# A nanobody interface with a redoxin domain-containing protein

The target was a redoxin domain-containing protein from Myxococcota.

Target sequence: MGSSGKTSKFVATAALATALIPSPSLAVLKEGVTAPNARVEDADGRALQMKSLQGKPILIVYEDKDSAKQNQALKDDLSKLAKGDKYKSAIALAAIADVSSYNWWPAKGFVKDAIREESKKQKTTIYCDWDGGFRKAYSIKRGVSNVILIGRDGRVLFSAEGAVGADGRKRLVSLLGEQVNGG

Starting nanobody, numbered sequentially along the chain: QVQLVESGGGLVQTGDSLRLSCAASGRVLSFSAMGWFRQAPGKERELVAAINLRDDSTYYADFAKGRFTISRDNAKNMLYLRMSSLKPEDTAVYYCAALRKGGKTPDRPFDLYWGQGTQVTVSS

Modelled complex:
């Protein structure tokens, strides 16, 4: 997945090679599918396999440095829910940064330090997608915030690219409540 | 408004030397790292050489070792790549990159800047 502003030119260039490939502009991970496994790392290099989170609803927020503010309204709504320990303990949060542009020496070290500091500040682990493997497995659109909810059964319940509007935020909160309350 | 502008590219022959320059302009506060990348037609952009601006340690890709030298001039905000013993396979657009830790706002802990690139063509 390239940047959204340049995808149409690249798709046209690849027309001969992509005759059998679905359009990448519609590659939002479909609701109802089984979520793929993928590997990310915390700032210290410790791996998280997404399959290790099975059994809980999983909320994924995948962003880069330019898109991190795009879903602040959603993050505010979720913070209100998280004040109750019920939601905080019942939901696995995977906050993931697209850091694939920094996967070179010495940039990687500086970015790891910055992610570590930000994780401390936010009191949550921020995971790193260094090789773009998570982005590819989850059909992430680059350049925007991506929000995905995986249910307790491992299926995608919600998937959105970009800013989630008021109706989408209400739907996400309703789905989270269903998952936390058993149904 | 950080801008990186590469210069010094051109058409040369096998065995020649070139020095690429990268001028950083605008509000240049402090970069943590800088590097040279290249992209040949039909290939992915690849790291050529990098410098850690905290301690001046350097890295070179295998194809660059012994032939290329990265250096900087802090007073002029310049990054250089001296290329010697050039080969046709060194033909590419060469890009300067700079990593700034602690971006302009609290919500941007780092920024990566790229120049527009300079063409190097090495003929047989």

All structures and binding effects described here were predicted by computation, not measured in a laboratory.

## Contacts from CDR1 and CDR3

The first candidate combined A33S in CDR1 with D111E in CDR3. Binder Ala33 had rested on target Pro106, and binder Asp111 had formed a salt bridge with target Lys65. After these mutations, the binder was predicted to bind far more loosely than its parent, the starting design. Both contacts survived, but Glu111 also came near target Asp66. Repulsion between these acids may have hurt, as may a hydroxyl against a nonpolar proline.

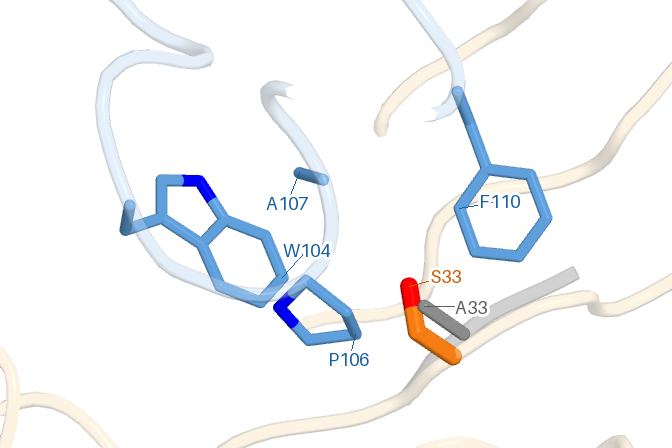
A33S beside target Trp104, Pro106, Ala107 and Phe110, with the old side chain gray, the new one orange and the target residues blue. Only one of the repeated predictions is pictured each time, with dashes for its possible hydrogen bonds; only those that persist from model to model count as bonds in the text.

Next came F110V and L112E in CDR3. Binder Phe110 had packed against target Val111 and Ala114, and binder Leu112 against target Ser101 and Tyr102. The binder with both mutations fell far short of the parent in predicted affinity. It could not be placed reliably on the target. Shrinking one hydrophobic side chain while charging another plausibly removed too much nonpolar contact.

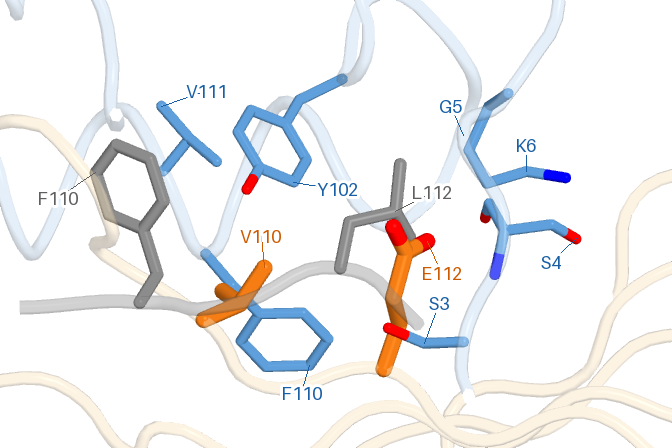
F110V and L112E with target Tyr102, Phe110, Val111 and residues Ser3 to Lys6.

## CDR2 and the tryptophan loop

I51H changed a CDR2 residue that had only grazed target Pro106. In this variant, the predicted interaction was preserved, and the parent was retained. His51 made no lasting target contact. The binder shifted, bringing its own Pro106 against target Glu118 and separating its Asp107 from target Lys69. That salt bridge therefore seemed dispensable.

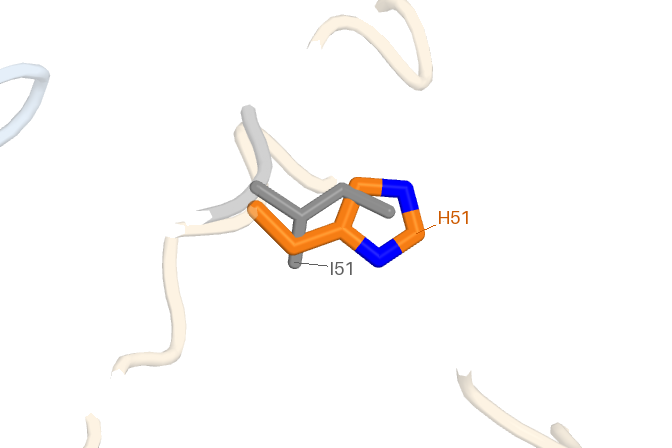
I51H, with no target residue close enough to be drawn.

A50M in CDR2 was paired with L99N in CDR3. Binder Ala50 had lain against target Trp104 and Trp105, and binder Leu99 against target Tyr102, Ala107 and Phe110. Carrying both mutations, the candidate was probably a much weaker binder than the parent. No dependable binding arrangement emerged. Methionine may have crowded the tryptophans, or the polar asparagine may have suited leucine's hydrophobic surroundings poorly.

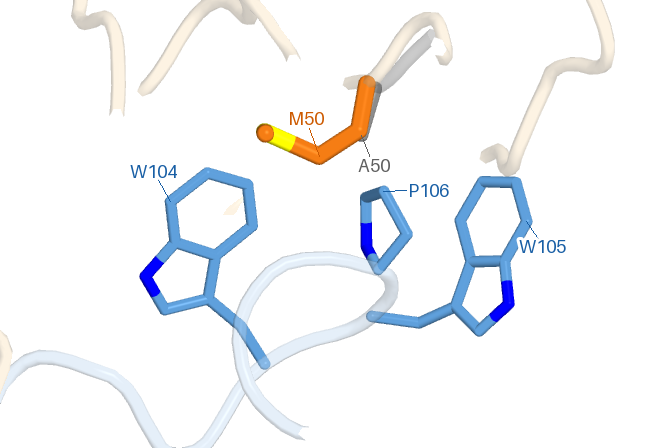
A50M, laid onto the parent's pose, with target Trp104, Trp105 and Pro106.

Another candidate joined N52I in CDR2 to R108K in CDR3. Binder Asn52 had touched target Trp105, Pro106 and Phe110, while binder Arg108 had bridged to target Asp66 and sat near the like-charged Lys65. The prediction flagged a large affinity loss. Lys108 kept the salt bridge, but Ile52 no longer reached target Phe110. Binder Arg54 also left that ring, and binder Ser57 left target Trp105. The branched isoleucine may have disturbed CDR2 packing, although it was not tested alone.

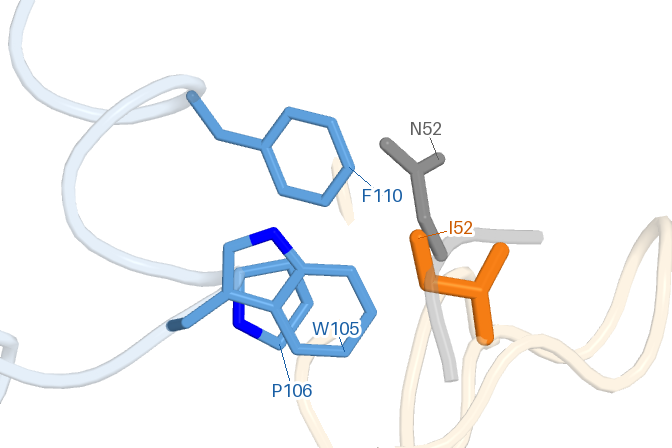
N52I with target Trp105, Pro106 and Phe110.

## The Lys65 region and the aromatic patch

S32V in CDR1 was tried with R108P. Binder Ser32 had touched target Phe110, and Arg108 had lain by target Lys65 and Asp66. After these mutations, the binder was predicted to bind more tightly, and it became the parent. Val32 kept the ring contact, and Pro108 packed against target Lys65. In a shifted pose, binder Phe110 reached target Ile115 and binder Asp111 added packing on Lys65, while the salt bridges to target Asp66 and Lys69 disappeared. Valine may have suited the ring better, and proline may have stiffened CDR3 while removing a repulsion, but their contributions could not be separated.

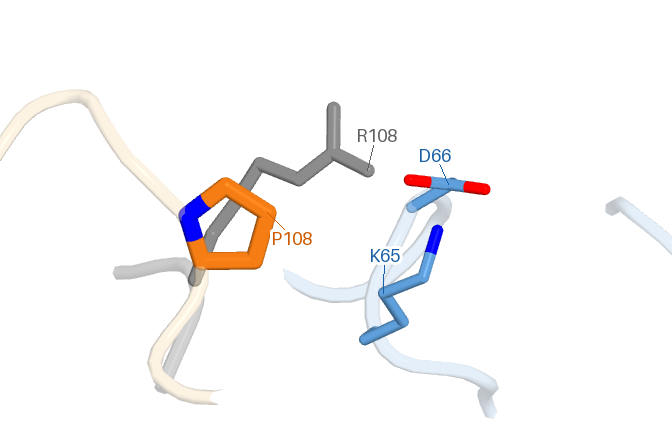
R108P with target Lys65 and Asp66.

P106Q replaced a CDR3 proline that had brushed target Lys69. The binder with this mutation matched the parent in predicted affinity and was not carried forward. Gln106 made only a glancing contact with target Lys65. As the pose moved, binder Phe110 traded packing on target Tyr102 and Ile115 for a backbone hydrogen bond to Tyr102 and contact with target Phe110. Gains and losses apparently balanced.

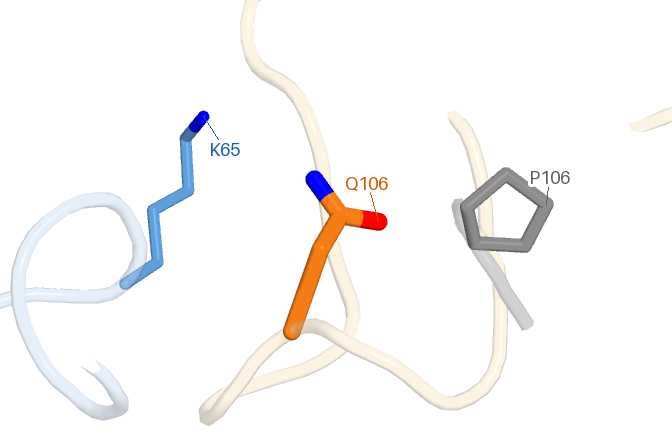
P106Q near target Lys65, with the parent laid onto the new pose.

L99R and L112M altered the CDR3 leucines, which flanked target Tyr102 and also touched target Ala107 and Phe110 (Leu99) or Ser101 (Leu112). In this variant, the predicted interaction was greatly weakened. Its position on the target was uncertain. Methionine is a fairly conservative substitute, so a charge in the hydrophobic site at 99 was the likelier cause, though this remained an inference.

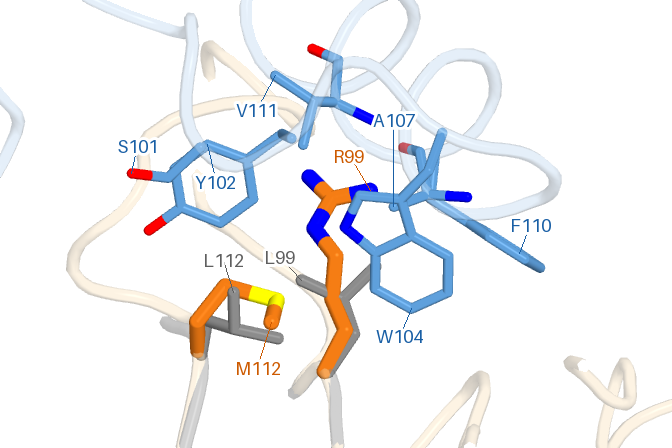
L99R and L112M, laid onto the parent's pose, with target Ser101, Tyr102, Trp104, Ala107, Phe110 and Val111.

A50R and D111K changed the binder's alanine against target Trp104 and Trp105 and its acidic partner for target Lys65. Carrying these mutations, the candidate was expected to be a far weaker binder than the parent. Arg50 still touched both tryptophans and hydrogen-bonded to the Trp105 backbone, but Lys111 scarcely met Lys65. The binder moved, gaining a salt bridge from its Glu44 to target Arg135, while its Asn52 and Arg54 lost target Phe110. Bulk at 50 and charge reversal at 111 were both plausible causes.

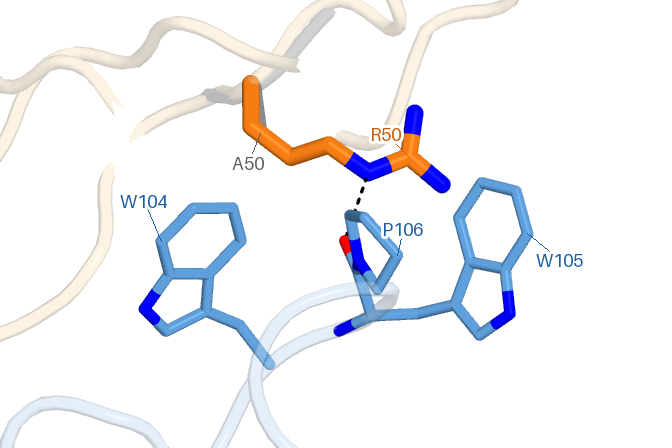
A50R with target Trp104, Trp105 and Pro106, the parent laid onto the new pose.

## Around target Phe110 and Ala114

A33V enlarged the CDR1 alanine that sat on target Pro106. The prediction indicated little change in affinity, so the parent stayed. Val33 additionally reached target Trp104 and Phe110, but the pose shifted and binder Ala50, Asn52 and Ser57 all lost target Trp105. The larger side chain seemed to redistribute the packing without improving it.

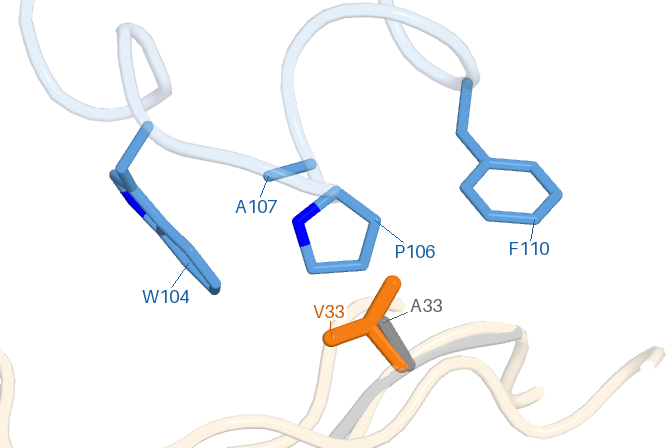
A33V with target Trp104, Pro106, Ala107 and Phe110, the parent laid onto the new pose.

F110L replaced the binder ring that touched target Lys65, Tyr102, Val111, Ala114 and Ile115. After F110L, the binder likely bound as before, and the mutation was set aside. Leu110 kept target Val111 and Ala114 and met target Phe110, while binder Pro108 lost target Lys65. A sizeable hydrophobic group apparently sufficed here without being aromatic.

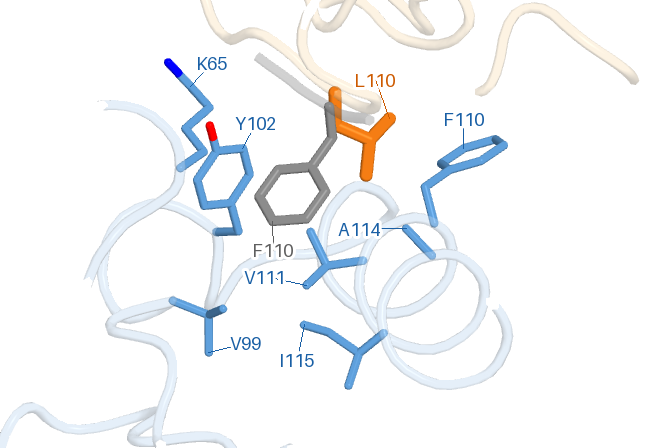
F110L with target Lys65, Val99, Tyr102, Phe110, Val111, Ala114 and Ile115.

T105P and P106R changed neighboring CDR3 residues that had only skimmed target Lys69. The binder with this pair was predicted to equal the parent, which was kept. Pro105 had no persistent target contact, and Arg106 hydrogen-bonded to target Lys69 through its backbone. Such a bond does not need an arginine side chain, and these positions seemed to contribute little in this pose.

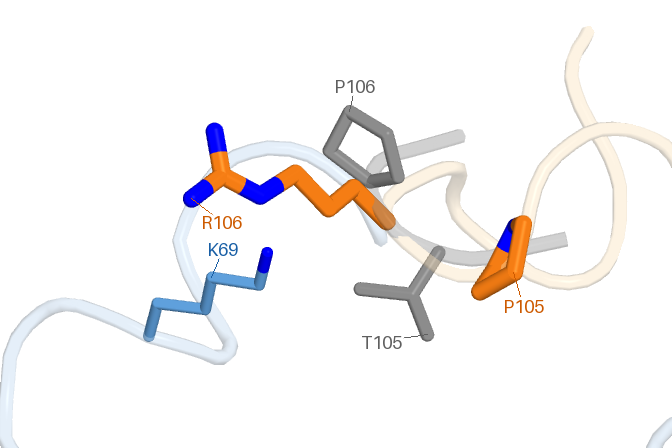
T105P and P106R near target Lys69.

K101R exchanged one positive CDR3 residue for another, where the lysine had lain against target Phe110. In the K101R variant, the modelled binding strength was essentially unchanged, and the parent remained. Arg101 packed on target Asp113 and Ala114 and formed salt bridges with Asp113 and Glu117. These bridges may have added little because water competes for surface charges.

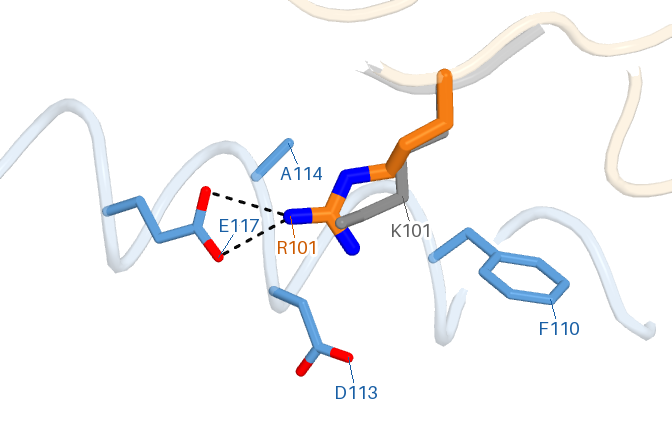
K101R with target Phe110, Asp113, Ala114 and Glu117.

## The CDR3 tip and its neighbors

D107I replaced a CDR3 aspartate that had no stable target contact in the parent. Carrying D107I, the candidate was predicted to be a stronger binder, and it became the new parent. Ile107 packed against target Ala97 and Ile115, and its backbone hydrogen-bonded to that of target Lys65. The pose shifted so that binder Thr105 also bonded to the Lys65 backbone and rested on target Ala68 and Lys69. Binder Pro108 lost its packing on target Lys65, and binder Phe110 its packing on target Tyr102 and Ile115. Replacing an unpaired charge with a hydrophobic group probably let the loop settle into this nonpolar site.

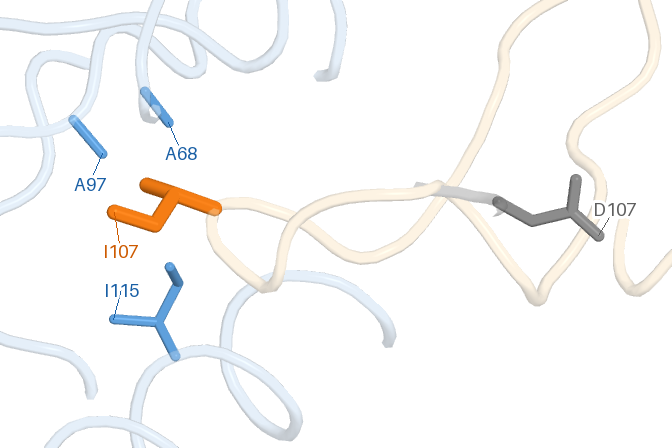
D107I with target Ala68, Ala97 and Ile115, the parent laid onto the new pose.

N52H and S57R were combined in CDR2, where both original residues touched target Trp105 and Asn52 also met target Pro106 and Phe110. The prediction pointed to no real change in affinity, and neither was adopted. The new side chains kept those contacts, although binder Arg54 lost target Phe110 and binder Leu112 lost target Trp104. Histidine, flat and polar like the asparagine amide, may have fitted where isoleucine had not.

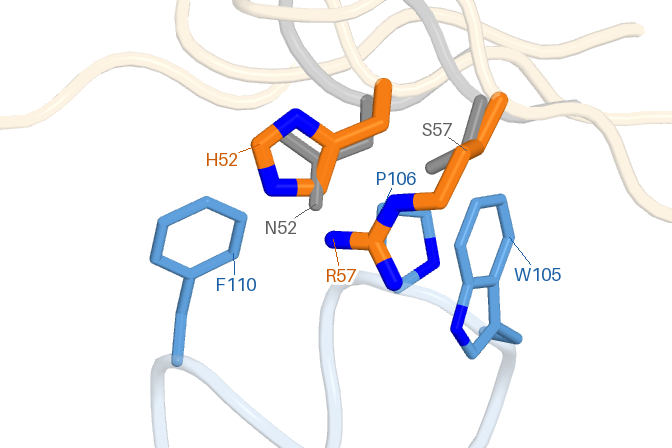
N52H and S57R with target Trp105, Pro106 and Phe110.

F110Y added a hydroxyl to binder Phe110, which now packed on target Phe110, Val111 and Ala114 and made a backbone hydrogen bond to target Tyr102. After F110Y, the binder was expected to bind about as well as the parent, which stood. Tyr110 kept the hydrogen bond and the ring contact but lost target Val111 and Ala114. The contacts did not explain why that loss cost so little.

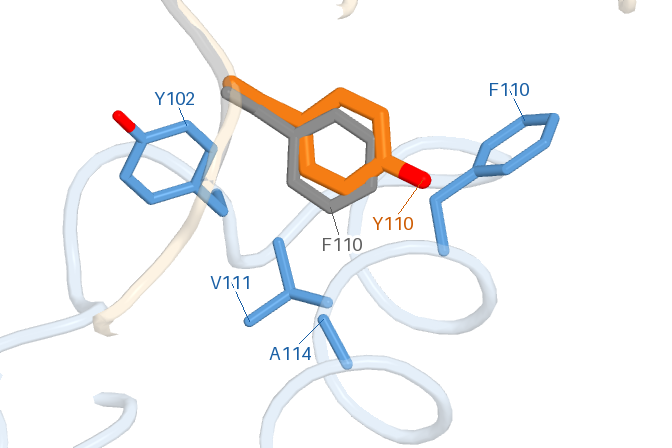
F110Y with target Tyr102, Phe110, Val111 and Ala114.

## The interface as a whole

The best design carried S32V, D107I and R108P. It was predicted to bind far better than the starting nanobody, with a confidently modelled interface.

Final sequence: QVQLVESGGGLVQTGDSLRLSCAASGRVLSFVAMGWFRQAPGKERELVAAINLRDDSTYYADFAKGRFTISRDNAKNMLYLRMSSLKPEDTAVYYCAALRKGGKTPIPPFDLYWGQGTQVTVSS

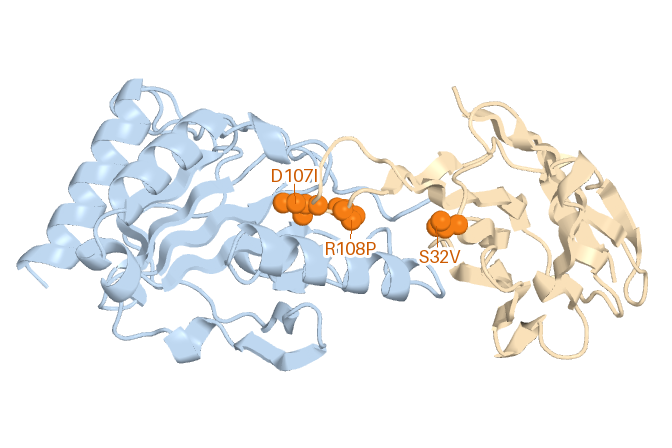
The final complex, with the target pale blue, the binder pale orange and the side chains that differ from the start as orange spheres.

The predictions favored broad coverage of the target's aromatic patch. Binder Phe37, Leu47 and Ala50 met target Trp104, while binder Ala50, Asn52, Ser57 and Tyr59 covered target Trp105. Binder Val32, Asn52, Arg54 and Leu99 surrounded target Phe110. The preferred side chains were small at 50, small and nonpolar at 33, asparagine or histidine at 52, and leucine at 99 and 112.

In CDR3, the predictions favored a hydrophobic residue at 107 against target Ala97 and Ile115, the clearest lesson from a single mutation. They also supported proline at 108, which ended up against target Val99, Tyr102 and Val111, a large hydrophobic or aromatic residue at 110, and aspartate at 111 opposite target Lys65. Extra salt bridges at the rim brought no predicted benefit.

The changes to avoid were bulk at 50, polarity or charge at 99 and 112, isoleucine at 52, valine at 110 and replacement of Asp111. Each was tested only alongside another mutation, so these warnings remained provisional.